# A minibinder against a VOC family protein

The target is a VOC family protein from Enterobacterales.

Target sequence: MPGIIHHVSITCTDIAASQSFYQLLGFIPSKIYEDNQCIIVLLKGKNSCVELFNFKLVAIGKFEAKKLESIGLTHIGIKTDDLAITNGILTNAGYQCNEYQEARMGGFRYFFTSDPDGNLVEIIEEK

Starting binder: NEESDEEFEKRYLRIFALDLLENFLPFLKKQGFTDEEVEKFEKAFLKNIDKFKSIQDAERFMVRFLRKYARKEKRRNKKKKK

Here is the predicted structure of the unmutated complex.
């Protein structure tokens, strides 16, 4: 069994804003596609990708902020080698970051932030 | 238009590494690094930027600097506690 996640796909209101956020987390553009209906940007990280979509002529539905207790996909976990560096880079760029927490299961520290569309992103440093 | 994913990434890698650096230098100042220390790091990063093969190399360069500094601060603190 493969056991590897190739990518997570995100539909964005502003693909440039989402690209700027995920680039600071090490997901940089590897392919870009555009036609009259959509823009697709594949952002490649170390072992996985974030795939961004924007649909040009489709009315975008109301986004509701995710909660951890909400049913469905709740957040993306992104590993960092140093929480303080990642937090500092994100906060300097103007992104809000929550306080550091210890994992309930042990073995790592983390904080939450949100991407430009309000998707929850967990930044994880394993011990 | 048949540019590989790797060729595309490589062509723009310098731009992305500079973006990371732009956000890292103010973070160093907030951590209490002197202007001289920040400038020394900036020069070292820029001297090596064209050697990076991935954005992770830029991040590793930053991590190594902070770890080196943390060891240096432990030695200073021990001397102050005589």
């Amino acid at each position: 069994m493969p056991g590897i996640i190739h990518h997570v796909s995100i539909t964005c209101t502003d693909i440039a804003a989402s690209q700027s956020f995920y680039q600071l987390l090490g997901f940089i553009p590897s392919k870009i596609y555009e036609d009259n209906q959509c823009i697709i940007v594949l952002l490649k990280g170390k072992n996985s990708c974030v795939e961004l979509f924007n649909f040009k002529l489709v009315a975008i539905g109301k986004f509701e902020a995710k909660k951890l207790e909400s049913i469905g996909l709740t957040h993306i976990g992104i590993k960092t080698d140093d929480l303080a560096i990642t937090n500092g880079i994100l906060t300097n760029a103007g992104y809000q970051c929550n306080e550091y927490q210890e994992a309930r299961m042990g073995g790592f520290r983390y904080f939450f932030t949100s991407d430009p569309d309000g998707n929850l992103v967990e930044i994880i440093e394993e011990k | 238009n048949e540019e590989s994913d790797e060729e595309f990434e490589k062509r723009y890698l310098r731009i992305f590494a500079l973006d990371l650096l732009e956000n890292f230098l103010p973070f160093l100042k907030k951590q209490g690094f002197t202007d001289e220390e920040v400038e020394k790091f900036e020069k070292a990063f820029l001297k090596n930027i064209d050697k990076f093969k991935s954005i992770q190399d830029a991040e590793r360069f930053m991590v190594r600097f902070l770890r080196k500094y943390a060891r240096k601060e432990k030695r200073r603190n021990k001397k102050k506690k005589k």

Every structure here was predicted, and every statement about binding rests on computed assessments of those structures, not on measurement.

## The nonpolar face of the binder's first helix

The first trial, L20K/Q56N, was predicted to destabilize the complex greatly. The binder's Leu20, in its first helix, had rested against the target's Leu24 and Ile89, while Gln56, in its third helix, had met the target's Lys46. Putting a charge in a greasy patch was a likely cost, although the variant could not be placed reliably enough to show new contacts.

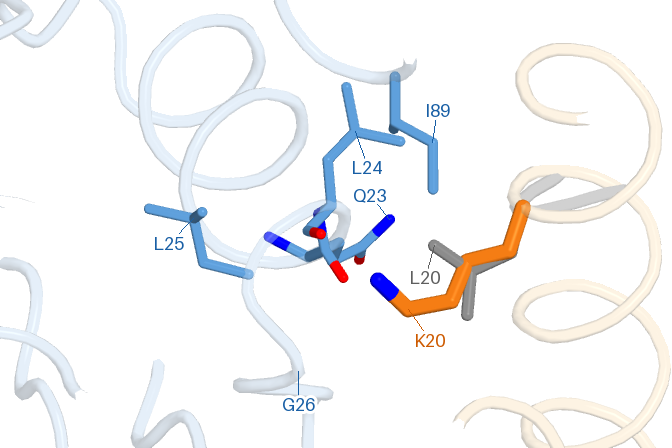
L20K laid onto the earlier design's pose near target Leu24 and Ile89, with the old side chain gray, the new one orange and target residues blue. Here and below, any dashes link polar atoms that lie close in one sampled model; some don't hold up in repeat predictions, and the text doesn't count them.

E9D/F27Y scored below the baseline, which was still the starting design. The binder's Glu9 had reached target Ser30 and Lys44, and its Phe27 had lain over target Ala84, Ile85 and Gly88. A shorter acid might have fallen short, or a hydroxyl might have suited that nonpolar surface poorly; the variant's position remained uncertain.

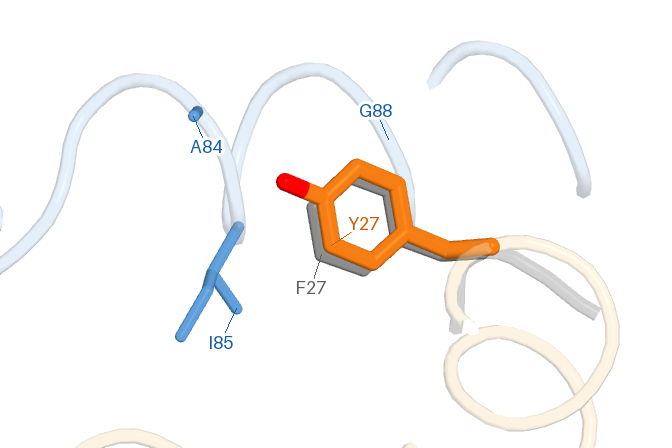
F27Y with target Ala84, Ile85 and Gly88.

E9Q/L20F/P26Y brought a large predicted loss. It removed the binder's charge near target Lys44 and put aromatic rings where Leu20 had met target Leu24 and Ile89 and where Pro26 had met target Asn92. No dependable arrangement emerged, but phenylalanine was nonpolar too, so fit may have mattered at position 20 as well as polarity.

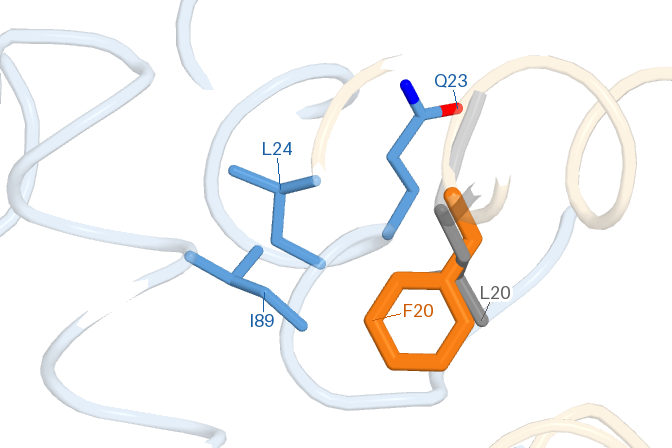
L20F with target Gln23, Leu24 and Ile89.

N23D/F27N/E59K was predicted to bind much worse. The binder's Asn23 had hydrogen-bonded to target Asn92 while lying against Ile89 and Ala93, and its Glu59 had only grazed target Leu25 and Gly26. The binding mode became unclear, plausibly because a charge at 23 and a small amide at 27 both faced a largely nonpolar helix.

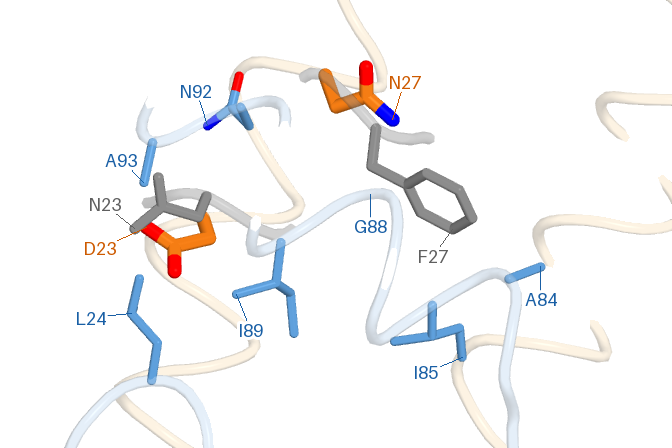
N23D and F27N with target residues including Ile85, Gly88, Ile89 and Asn92.

F24E/I55T also fell far below the baseline in the predictions. The binder's Phe24 had covered target Ile85, and its Ile55 had met target Gly26 and Ile28. Both changes made a nonpolar contact more polar, a reasonable explanation for the loss, though the model settled on no clear placement.

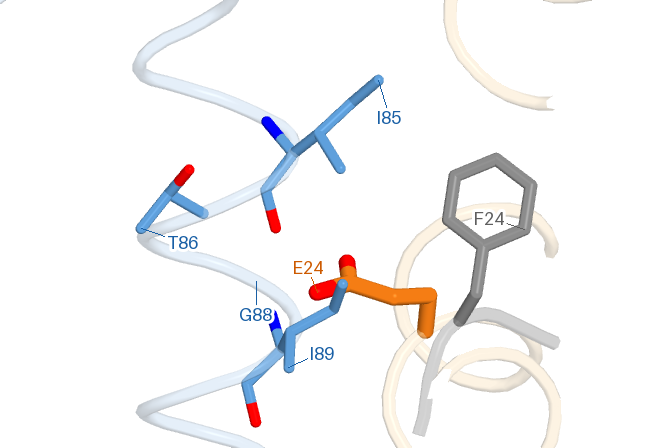
F24E laid onto the earlier design's pose, with target Ile85, Thr86, Gly88 and Ile89.

## The Lys46 loop and the polar rim

D19R/P26G/Q56H was predicted to stabilize the complex, and it became the baseline. The binder's His56 kept the contact that glutamine had made with target Lys46 and added a hydrogen bond to its backbone. Arg19 brushed target Gln23, where aspartate had brushed Leu24. Gly26 made less contact with target Asn92 than proline had, and the binder's Phe27 lost touch with target Ile85. The new hydrogen bond may have helped, but no change was tested alone.

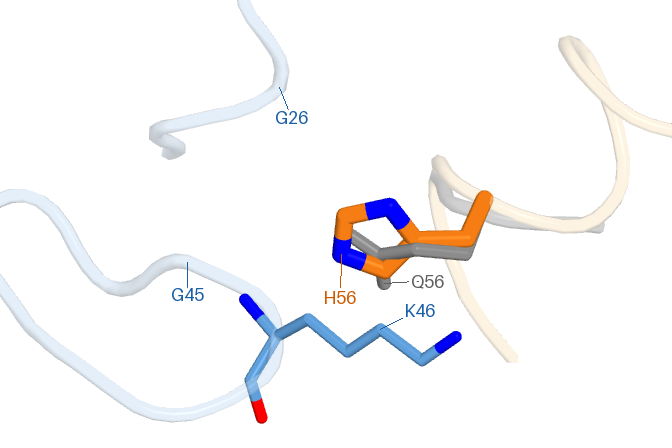
Q56H with target Gly26, Gly45 and Lys46.

For D5L/K30L, the prediction was a large loss. The binder's Asp5 had formed a salt bridge with target Lys31, and its Lys30 a hydrogen bond with target Asn92. Leucine's side chain could supply neither, which offered a possible reason in the absence of a trustworthy model of the complex.

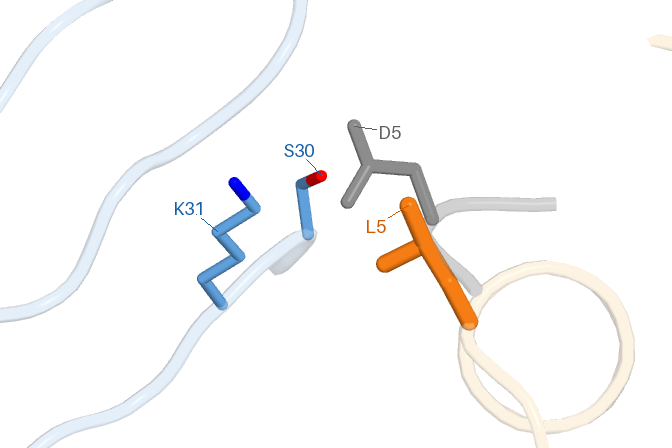
D5L with target Ser30 and Lys31.

S54D/I55L scored above the baseline and was carried forward. Leu55 occupied the same spot as isoleucine, against target Gly26 and Ile28. In a binder loop, Ser54 had made no lasting contact, whereas Asp54 just reached target Lys46, an opposite charge. The binder's His56 exchanged its bond to the Lys46 backbone for hydrogen bonds to target Lys46 and Asp81. The gain may thus have come from a better-settled polar cluster.

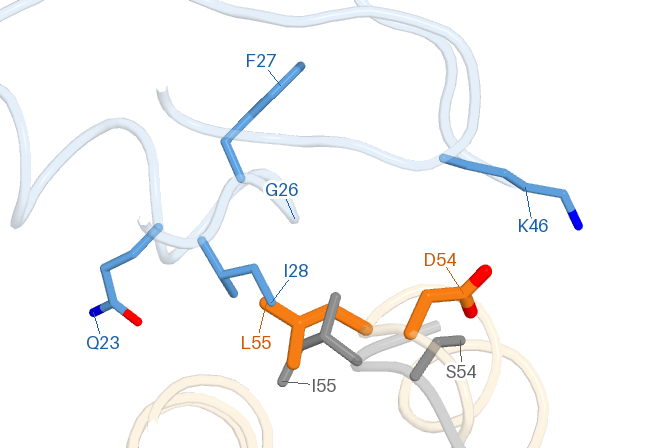
I55L and S54D with target residues including Gly26, Ile28 and Lys46.

N23R/K30R was predicted to destabilize the complex severely. The binder's Asn23 and Lys30 had both hydrogen-bonded to target Asn92, and Asn23 also to the backbone of Ala93. The variant's docking was unresolved. As with aspartate earlier, a charge at position 23 may have been unwelcome beside target Ile89.

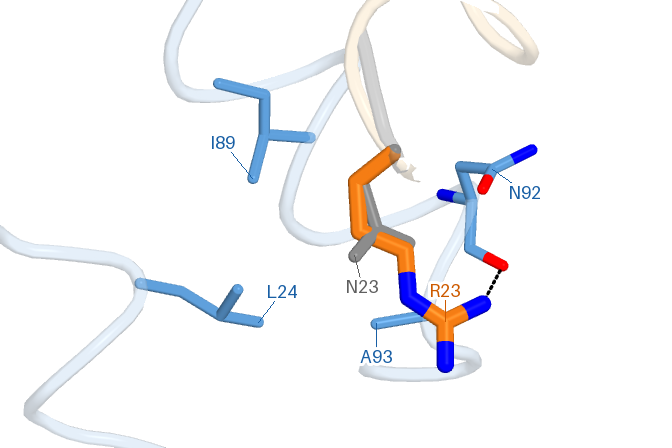
N23R with target Leu24, Ile89, Asn92 and Ala93.

## Along the target's strands and the Ile85 helix

E9L/F27Q scored far below the baseline. The binder's Glu9 had held a hydrogen bond to target Ser30 and a salt bridge to Lys44, both impossible for leucine. Glutamine replaced the ring that had covered target Gly88, where the lack of a side chain left room for a flat group. With no reliable structure, either change could have been responsible.

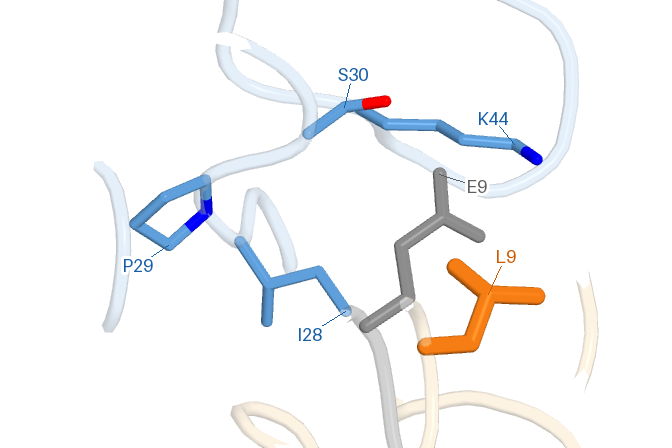
E9L laid onto the earlier design's pose, with target Ile28, Pro29, Ser30 and Lys44.

L13Q/F16L was predicted to bind worse. The binder's Gln13 leaned on target Ile28, which leucine had only skimmed. Leu16 kept phenylalanine's contacts with target Gln23 and Ile28 but missed Pro29, and the binder's His56 lost its hydrogen bond to target Lys46. That lost bond, or a polar group against Ile28, could have accounted for the result.

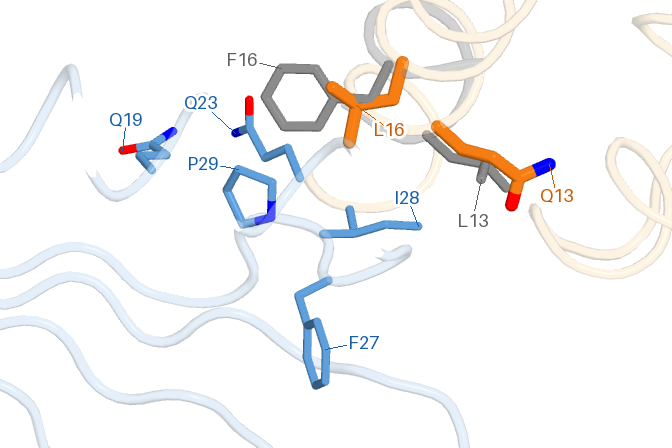
F16L and L13Q with target residues including Gln23, Ile28 and Pro29.

A large predicted loss followed F24V/V63I. The binder's Phe24 had spanned target Ile85 and Ile89, with Val63 also against Ile85. Both replacements were nonpolar, yet the complex was no longer well defined. Valine may have left a gap or isoleucine crowded the site, suggesting that shape mattered here.

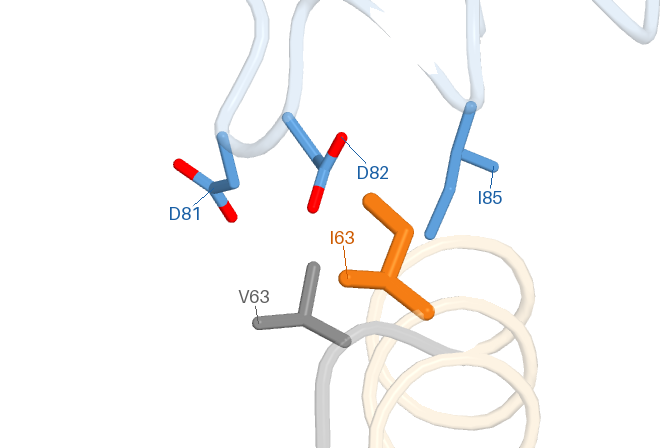
V63I with target Asp81, Asp82 and Ile85.

N23D/F27L/E59L was predicted to bind far worse. It again put an acid near target Ile89 and removed the ring over target Gly88. The binder's Glu59 had by now hydrogen-bonded to target Thr80 and the backbone of Asp81, despite the nearby like charge, and leucine gave up those bonds. The new contacts could not be determined, so the causes stayed entangled.

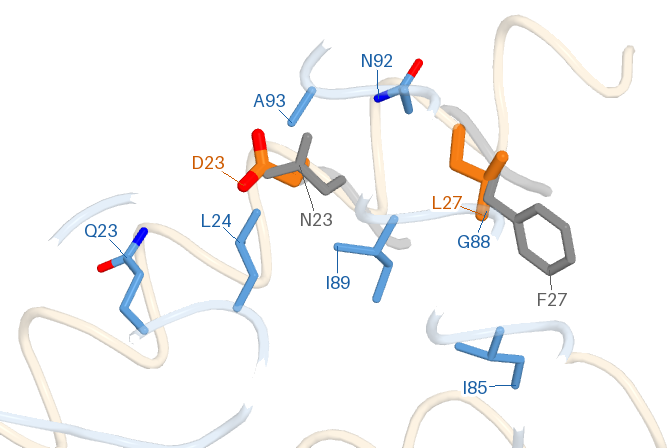
N23D and F27L with target residues including Gly88, Ile89, Asn92 and Ala93.

L55E/L66A scored below the baseline. The binder's Glu55 kept leucine's contacts with target Gly26 and Ile28, added Gly45 and hydrogen-bonded to the Lys46 backbone, while Ala66 still touched target Ile85. The binder's Arg19 gained a bond to the backbone of target Ser20. However, its Glu9 lost the salt bridge to target Lys44, its Phe16 shifted from target Pro29 toward Gly26, and its His56 lost the bond to target Asp81. These losses, perhaps with a charge beside Ile28 and thinner cover over Ile85, seemed to outweigh the additions.

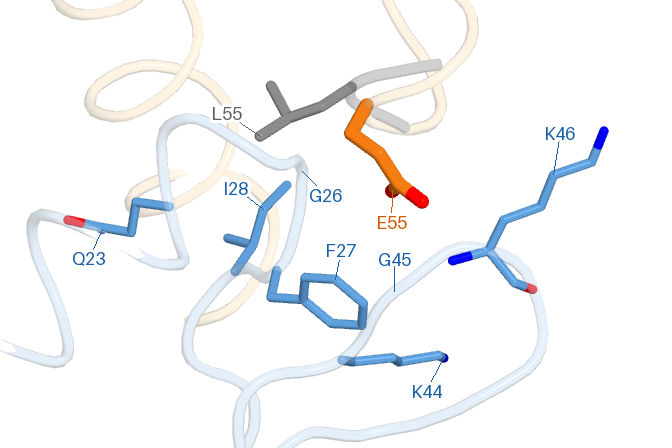
L55E with target residues including Gly26, Ile28, Gly45 and Lys46.

## From Pro29 to the pocket beside Asn92

F8K/Y12E/N23H left predicted binding about unchanged, and the baseline was retained. The binder's Phe8 had lain across target Pro29, Ser30 and Ile32, whereas Lys8 found no stable partner. Glu12 only grazed target Pro29, where tyrosine had rested, and the binder's Glu9 lost its hold on target Ser30 and Lys44. His23 kept the contacts with target Ile89 and Ala93 and the hydrogen bond to Asn92, now also lying against Asn92, but lacked the bond to the Ala93 backbone. Either the ring at 23 compensated or the lost strand contacts mattered little.

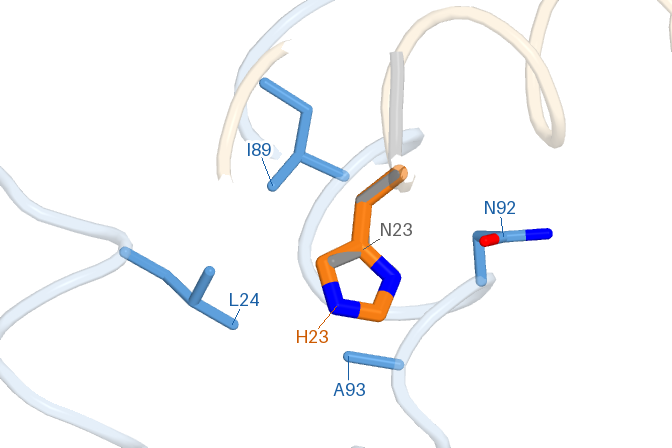
N23H with target Leu24, Ile89, Asn92 and Ala93.

F16G/N23F gave a predicted gain and became the baseline. The binder's Phe23 gave up asparagine's hydrogen bonds but lay against target Leu24 as well as Ile89, Asn92 and Ala93. Gly16 lost phenylalanine's contacts with target Gln23, Ile28 and Pro29, instead making a backbone hydrogen bond to Gln23. The binder's Arg19 settled against target Ser20 and Leu24 and bonded to the Ser20 backbone, while its Lys30 released target Asn92. The ring may have filled the pocket better, and glycine may have allowed a closer approach than phenylalanine or leucine, but their contributions were not separated.

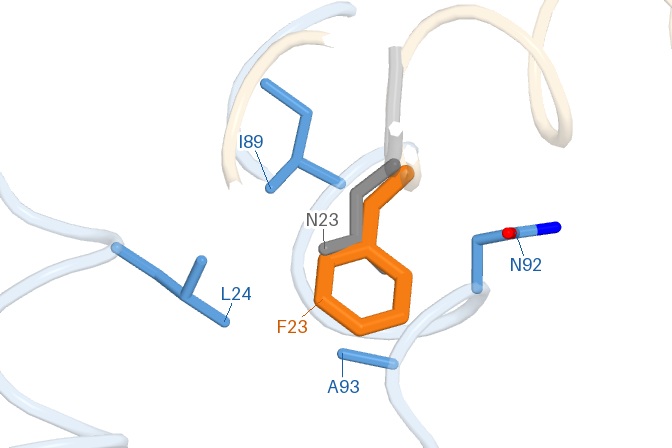
N23F with target Leu24, Ile89, Asn92 and Ala93.

## What the target asks of a binder

The best design carried F16G/D19R/N23F/P26G/S54D/I55L/Q56H. It was predicted to bind far better than the start, with a confidently modelled interface.

Final binder: NEESDEEFEKRYLRIGALRLLEFFLGFLKKQGFTDEEVEKFEKAFLKNIDKFKDLHDAERFMVRFLRKYARKEKRRNKKKKK

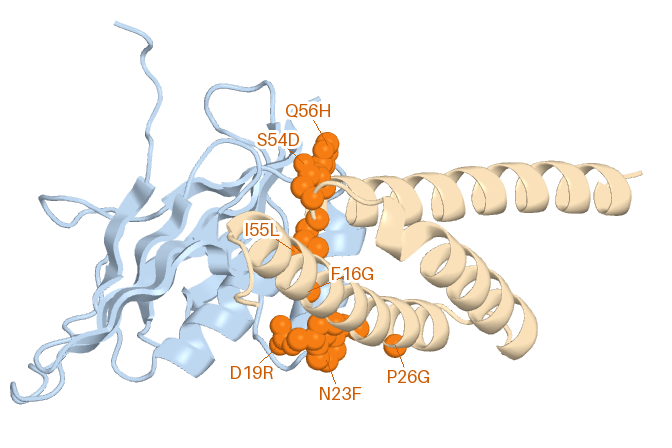
The final complex, with the target pale blue, the binder pale orange and side chains that differ from the start as orange spheres.

The predictions favored a closely fitted nonpolar face over target Leu24, Ile85, Gly88, Ile89 and Ala93. The binder supplied it with Leu20, Phe23, Phe24 and Phe27, supported by Met62, Val63 and Leu66 on target Ile85. Its Leu55 covered target Gly26 and Ile28. Its Phe8 and Tyr12 lay along the strand around target Pro29, although their replacement was tolerated alongside His23.

Around this face, the predictions favored polar partners: binder Glu9 for target Ser30 and Lys44, Arg19 for Ser20 and Gln23, His56 for Lys46 and Asp81, and Glu59 for Thr80 and the Asp81 backbone. Binder position 16 needed no side chain when paired with Phe23.

The predictions argued against charges at binder positions 20, 23 and 24, polar residues at 55, and removal of the hydrogen-bonding groups at 9 and 59. Even conservative replacements at 9, 20, 24, 27 and 63 accompanied losses. Because every trial combined changes, these preferences rested on combinations and remained inferences for any single residue.